# Reading a minibinder interface on phosphoserine phosphatase

A loop histidine, flanked by prolines, marks this site on phosphoserine phosphatase from Idiomarina loihiensis. Facing it is a 65-residue minibinder with two helices joined by a loop. All structures and binding effects here are computed predictions, not measurements.

Target sequence: MKHSSGLIVFDMDSTLIHIECIDEIARLNNRYTKVSAITEAAMRGEIDFAESLTQRVACLEGIKESDLESLFSPIPFNPGAKELIQALQAAGWKTALVSGGFTWFANRVQAALNLDAVVANQLEVADGCLTGKVLGDIVDAQVKAEQLQQLAGHWNIPPDRTVAVGDGANDGLMLKAAAVGIAFNAKPALQAIADYSVNSNNLLEILGCLKQSELIEPVI

Starting binder: MSPLEFYREREAENISVLRKLDAGEPVPNKNGELAATPSDRAKERRNAEVRLAHARAVIAEKEAQ

This is the structural model for those sequences.
């Protein structure tokens, strides 16, 4: 009768952290107009996520790695991120980050929060600069859902003890794949399919959703 | 622009948001819609405070160099 353990999977951008890393880099380097136009084309269905990501990253060619470091000095966590993760880890939960964002940022979040796993896209860096290329397979909405299921299987977490947290359209399949999907400061379309919506900026409020779903017990 | 200049602009932007909220002036939410209810306006205040604190932390780190 050991049912306190679970798996929680977070998106990174606009969920664990309060920025969109690719947009902030683009703004810092005066490339946001071009990047946002590509995003809008993808939202209109003119290009898919993988094509959009590839084109947006191409706009970042030549940007210095030190600009990426400035975004994360300090890491722009949403309030309650550390407290939430610490509470779940103390309760024996597995914590993971699965993101359409980038390992350069996700690995730093993992180190700061002691996350059990990270899955994200890889930016190519050469000579201290972004090359404008994404390496390897793209982490899209389908891959995010599959990764949640694979991580649960790897750690022997029952499917009914899985949780996903996200804010955006590419989180929908992952939220549906989890037993409990939580929309965090999310777009209306994601709120419509989530089991809970948290509309404050404090991630610690997610504990309330988990208690309401009887996935955790009060820790006092 | 430099990271320091960038974050000073982010600081100024979020100070402006907080001032507009205090004055009862229009402030857009993340979807571009004006925050109309007290609850929506409180949410925009909290978001601006988070962004302002981060910008100030980056500025402080850069100026300590």
């Amino acid at each position: 009768m050991k049912h306190s353990s679970g798996l929680i999977v977070f998106d990174m951008d606009s969920t664990l952290i309060h920025i969109e890393c690719i947009d902030e880099i683009a703004r810092l380097n005066n490339r946001y107009t071009k990047v946002s136009a590509i995003t809008e084309a993808a939202m209109r269905g003119e290009i898919d996520f993988a094509e959009s990501l590839t084109q947006r990253v191409a706009c970042l060619e030549g940007i210095k790695e030190s600009d990426l470091e400035s975004l994360f000095s300090p890491i722009p966590f949403n309030p309650g991120a550390k407290e939430l993760i610490q509470a779940l880890q103390a309760a024996g939960w597995k914590t993971a980050l699965v993101s359409g964002g980038f390992t350069w940022f996700a690995n730093r979040v993992q180190a700061a929060l002691n996350l059990d796993a990270v899955v994200a896209n890889q930016l190519e860096v050469a000579d201290g600069c972004l090359t404008g290329k994404v390496l390897g397979d793209i982490v899209d909405a389908q891959v995010k859902a599959e990764q949640l299921q694979q991580l649960a299987g790897h750690w022997n977490i029952p499917p009914d003890r899985t949780v996903a947290v996200g804010d955006g359209a590419n989180d929908g399949l992952m939220l549906k794949a989890a037993a409990v999907g939580i929309a965090f400061n999310a777009k209306p379309a994601l709120q419509a399919i989530a089991d809970y919506s948290v509309n404050s900026n404090n991630l610690l409020e997610i504990l309330g959703c988990l208690k309401q779903s009887e996935l955790i017990e009060p820790v006092i | 622009m430099s990271p320091l200049e960038f974050y000073r602009e982010r600081e100024a932007e979020n100070i402006s948001v907080l001032r507009k909220l205090d004055a009862g002036e229009p402030v857009p939410n993340k979807n571009g819609e004006l925050a109309a209810t007290p609850s929506d306006r409180a949410k925009e205040r909290r978001n601006a405070e988070v962004r302002l604190a981060h910008a100030r932390a980056v500025i402080a780190e850069k100026e300590a160099q």

Each variant is built on and compared with the baseline, the best design so far. Substitutions are always in the binder.

## 1. H54W

Binder H54, in helix 2, rests against target H18, P74 and P76 and hydrogen bonds to the target backbone at L71 and P74. Tryptophan here is computed to be favorable and enters the baseline. The pose shifts, and W54 meets target H18, I19 and P76 without either hydrogen bond. A broader ring probably covers this largely nonpolar patch better, though new helix 1 contacts may contribute.

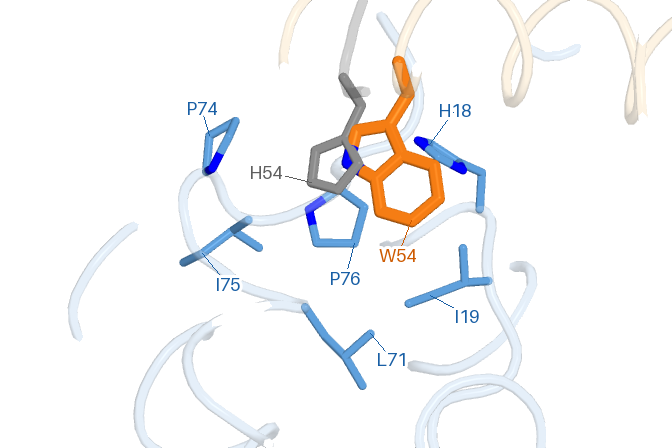
H54W among target H18, I19, P74 and P76, with the old side chain gray, the new one orange and target residues blue. Only one of the repeated predictions is pictured each time, with dashes for its possible hydrogen bonds; some don't hold up in repeat predictions, and the text doesn't count them.

## 2. F6Y

In helix 1, binder F6 lies against target R27, L28 and L71. Computed binding goes up with tyrosine, which is kept. Y6 still touches target L28 and L71 and hydrogen bonds to E24, suggesting that the hydroxyl adds a polar anchor while the ring covers the leucines.

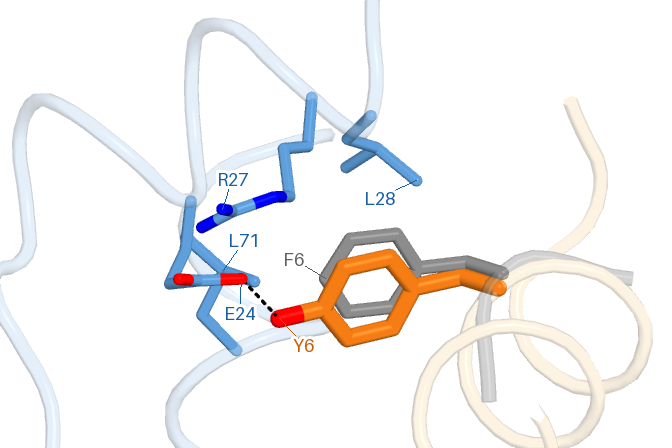
F6Y beside target E24, R27, L28 and L71.

## 3. N31S+R46Q+K62N

Binder loop residue N31 touches target M43. In helix 2, R46 hydrogen bonds to target N185 and lies along N199 and S200, while binder K62 has no lasting partner.

Computed binding goes down sharply, and the baseline stands. S31 only grazes target K187 and P188, Q46 bonds to target N201 instead, and N62 stays unengaged. Losing the arginine's reach may matter, but the three effects cannot be separated.

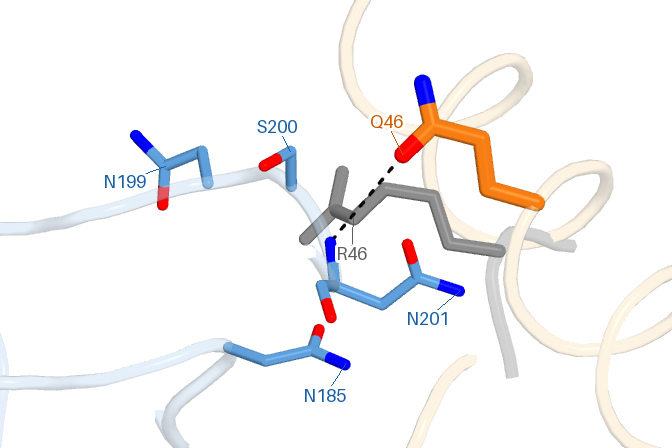
R46Q with target N185, N199, S200 and N201.

## 4. K30S+R51K+W54F

Binder loop residue K30 forms salt bridges with target E20 and D167 and a hydrogen bond with S14. Binder R51 and W54 both touch target H18, and W54 also meets target P76.

Computed binding is about unchanged, so the baseline stays. K51 preserves the arginine's contacts, and F54 spreads across target H18, P74, I75 and P76. S30 loses the salt bridges, so either they are worth little or other contacts compensate.

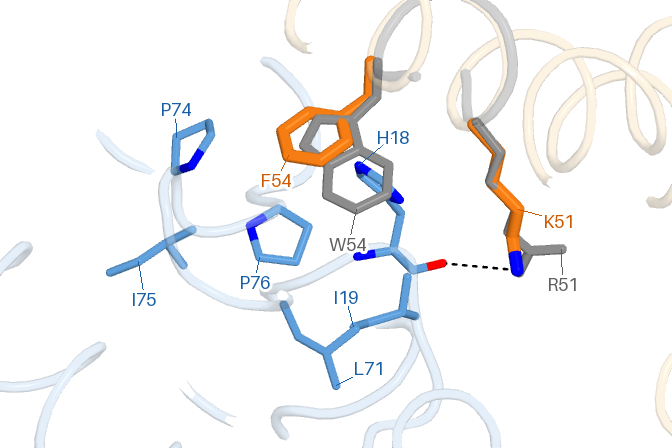
W54F and R51K near target H18, P74, I75 and P76.

## 5. R10S+K43R+W54H

Binder R10, in helix 1, sits against the like-charged target R27. In helix 2, K43 touches target N185, and W54 covers target H18 and P76.

The combination is computed to be unfavorable and is dropped. S10 has no consistent contact, R43 spans target N185 to K187, and H54 meets target H18, P74 and P76. Given variant 1, the return to a smaller, more polar ring is a likely contributor.

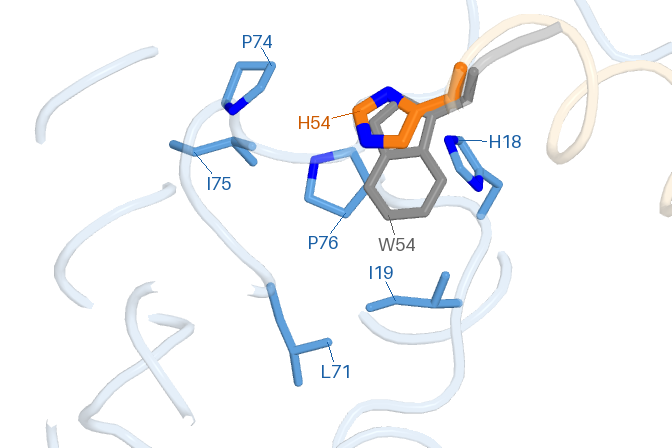
W54H against target H18, P74 and P76.

## 6. S2M+R10Y+K43G

Near the binder's N-terminus, S2 brushes target L28, while R10 and K43 contact target R27 and N185, respectively. This variant is computed to be strongly unfavorable and is set aside. It cannot be placed reliably on the target, so contacts offer no explanation.

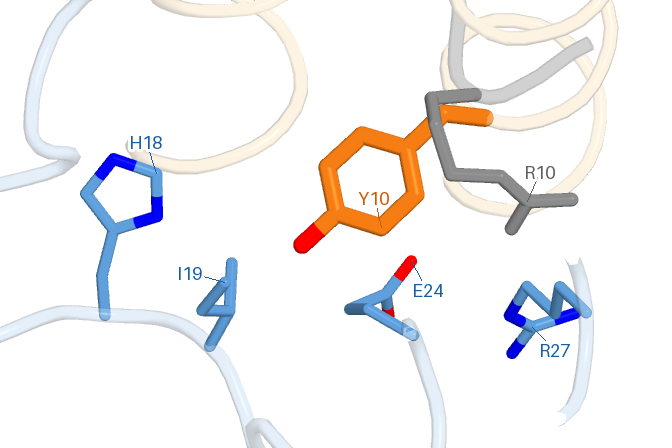
R10Y with target H18, I19, E24 and R27.

## 7. K43R

Binder K43, which leans on target N185, now changes alone. The computed effect is roughly neutral, and lysine stays. R43 adds contacts with target A186 and K187, including a bond to the A186 backbone, while hydrogen bonds elsewhere disappear. This substitution is therefore unlikely to explain variant 5.

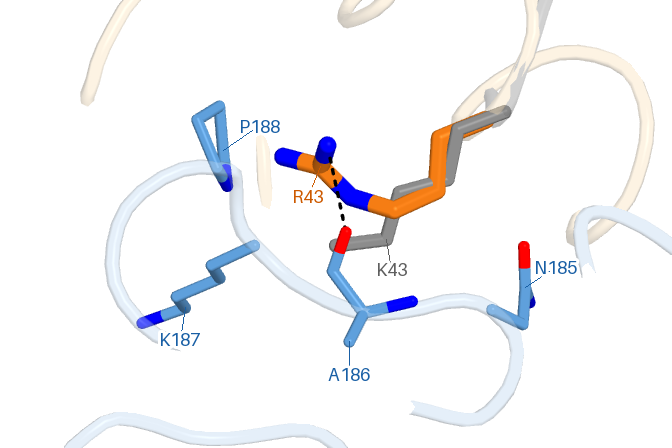
K43R alongside target N185, A186, K187 and P188.

## 8. S2T+P28K+N31D

All three positions lie in binder loops. S2 skims target L28, P28 has no regular partner, and N31 touches target M43.

Computed binding goes up slightly, and all three substitutions join the baseline. T2 and K28 gain no contacts, whereas D31 touches target T39 and M43 and forms a salt bridge with K187, as does binder E33. Pairing with that lysine plausibly helps, although N31D is not tested alone.

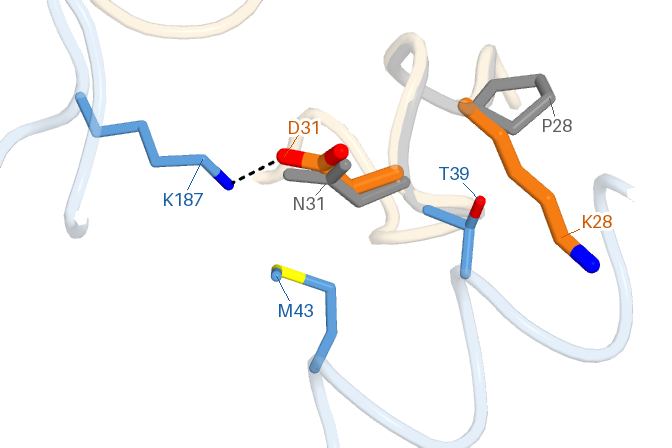
N31D and P28K with target T39, M43 and K187.

## 9. N29D

Binder loop residue N29 makes only glancing contact with target K187. Aspartate leaves computed binding about level and is not kept. D29 does form a salt bridge with that lysine, but with binder D31 and E33 already there, another acid may be redundant.

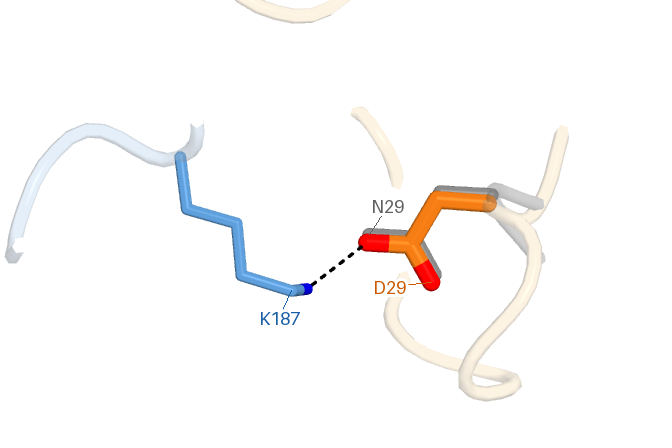
N29D next to target K187.

## 10. R46V

Binder R46 hydrogen bonds to target N185 and stretches along N199 and S200. With valine, computed binding goes down, so arginine remains. V46 touches only target N201. A short, nonpolar side chain apparently cannot replace one that spans these polar loops.

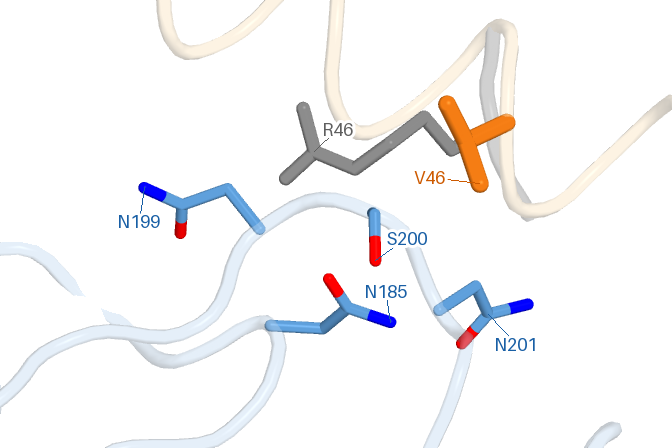
R46V amid target N185, N199, S200 and N201.

## 11. Y6V+D40Y+R46Y

Binder Y6 bonds to target E24 and covers L28 and L71. In helix 2, D40 grazes target P188, and R46 engages target N185, N199 and S200.

The set is computed to be highly unfavorable and is discarded. V6 keeps the leucine contacts but loses the hydrogen bond, Y40 rests on target P188, and Y46 scarcely reaches target N199. Variants 2 and 10 suggest costs at both binder positions 6 and 46.

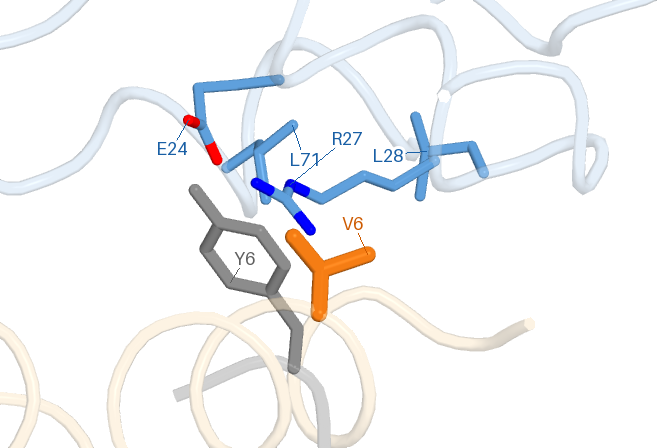
Y6V facing target E24, R27, L28 and L71.

## 12. K30S+N47Q+V58A

Binder K30 pairs with target E20 and D167. In helix 2, N47 hydrogen bonds to target N185 and N201, and V58 sits against target P74.

Computed binding goes down, leaving the baseline in place. S30 loses touch with the target, and Q47 and A58 make only faint contact. Since variant 4 tolerates K30S, the other two substitutions are plausible causes, though the surrounding sequence differs.

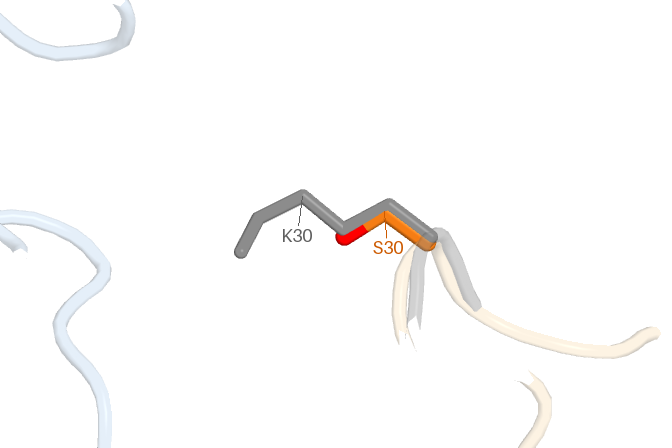
K30S, with the old binder laid onto the new pose and no target residue near enough to draw.

## 13. R10D

Binder R10 lies against target R27, bringing two positive charges together. Reversing the charge makes little computed difference, and arginine is retained. D10 sits near target E24, perhaps trading one repulsion for another. Elsewhere, binder K30 loses its salt bridges while R51 gains one with target E24.

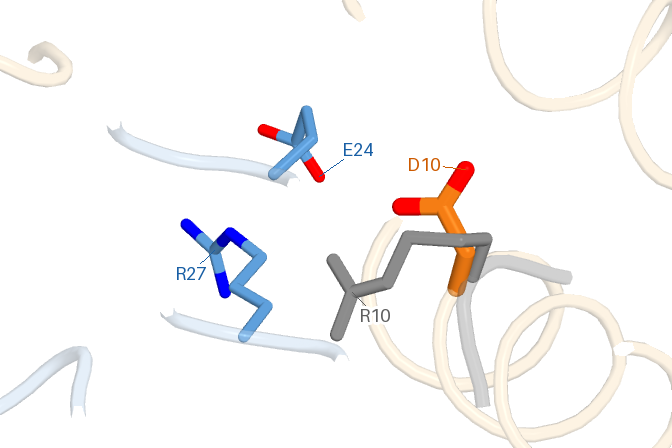
R10D near target E24 and R27.

## 14. R51E

Binder R51, in helix 2, leans on target H18 and hydrogen bonds to its backbone. Computed binding holds about steady, and the baseline is unchanged. E51 also touches and hydrogen bonds to the histidine, suggesting that charge matters little here.

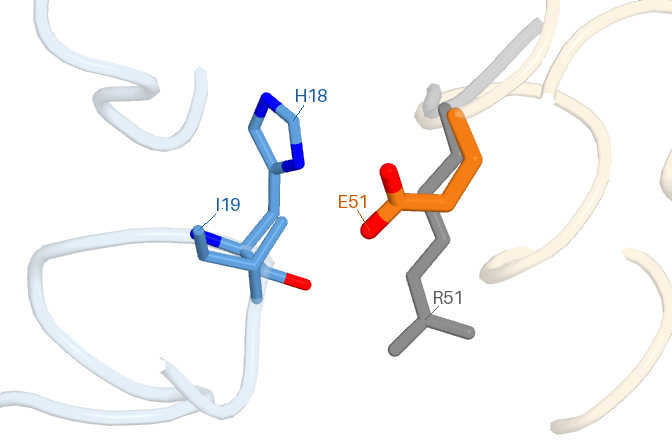
R51E beside target H18 and I19.

## 15. K43R

In the current baseline, binder K43 touches target N185 and A186. Arginine is again computed to be about neutral and is not adopted. R43 adds a salt bridge with target D167 and a bond to the N185 backbone. The contacts do not explain why these bring no gain.

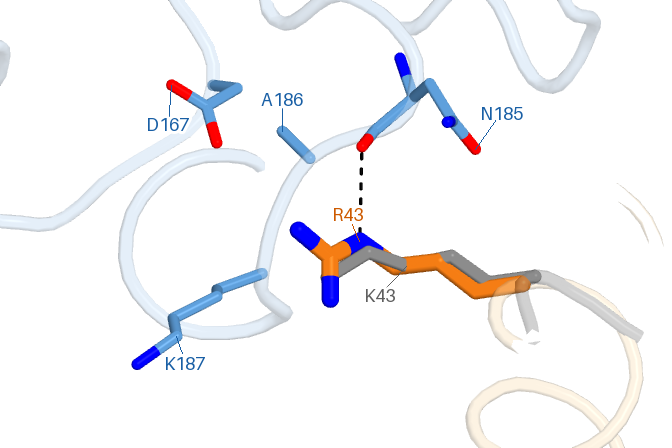
K43R with target D167, N185, A186 and K187.

## What this target wants from a binder

The best design is variant 8, carrying S2T+F6Y+P28K+N31D+H54W. Its computed binding is far better than the start's, and its interface is predicted with confidence.

Final binder: MTPLEYYREREAENISVLRKLDAGEPVKNKDGELAATPSDRAKERRNAEVRLAWARAVIAEKEAQ

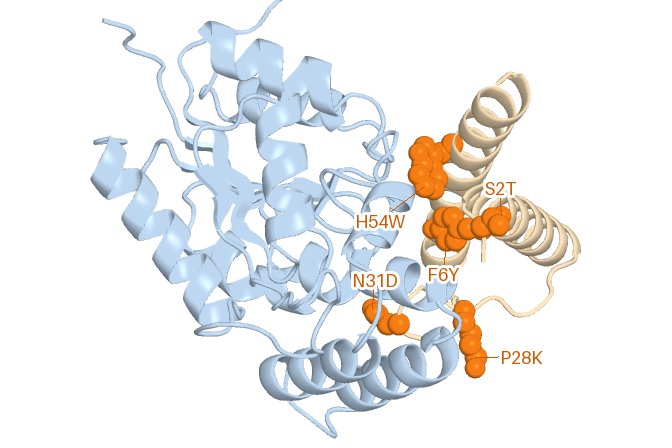
The whole final complex, with the target pale blue, the binder pale orange and side chains that differ from the start as orange spheres.

The predictions most clearly favor three binder features. Position 54 suits a large aromatic ring against target H18 and P76: tryptophan outranks histidine, and phenylalanine is tolerated in one combination. Position 6 suits tyrosine, covering target L28 and L71 while bonding to E24. Position 46 suits arginine, reaching target N185, N199 and S200.

With less certainty, because they change only in groups, the predictions favor binder D31 near target K187, N47 between target N185 and N201, and V58 on target P74. They argue against shortening the side chain at binder position 46 or removing the hydroxyl at 6. Charge reversals at 10 and 51 and extra salt bridges from 29 and 43 bring no predicted gain, so a new contact alone is weak evidence of a better binder.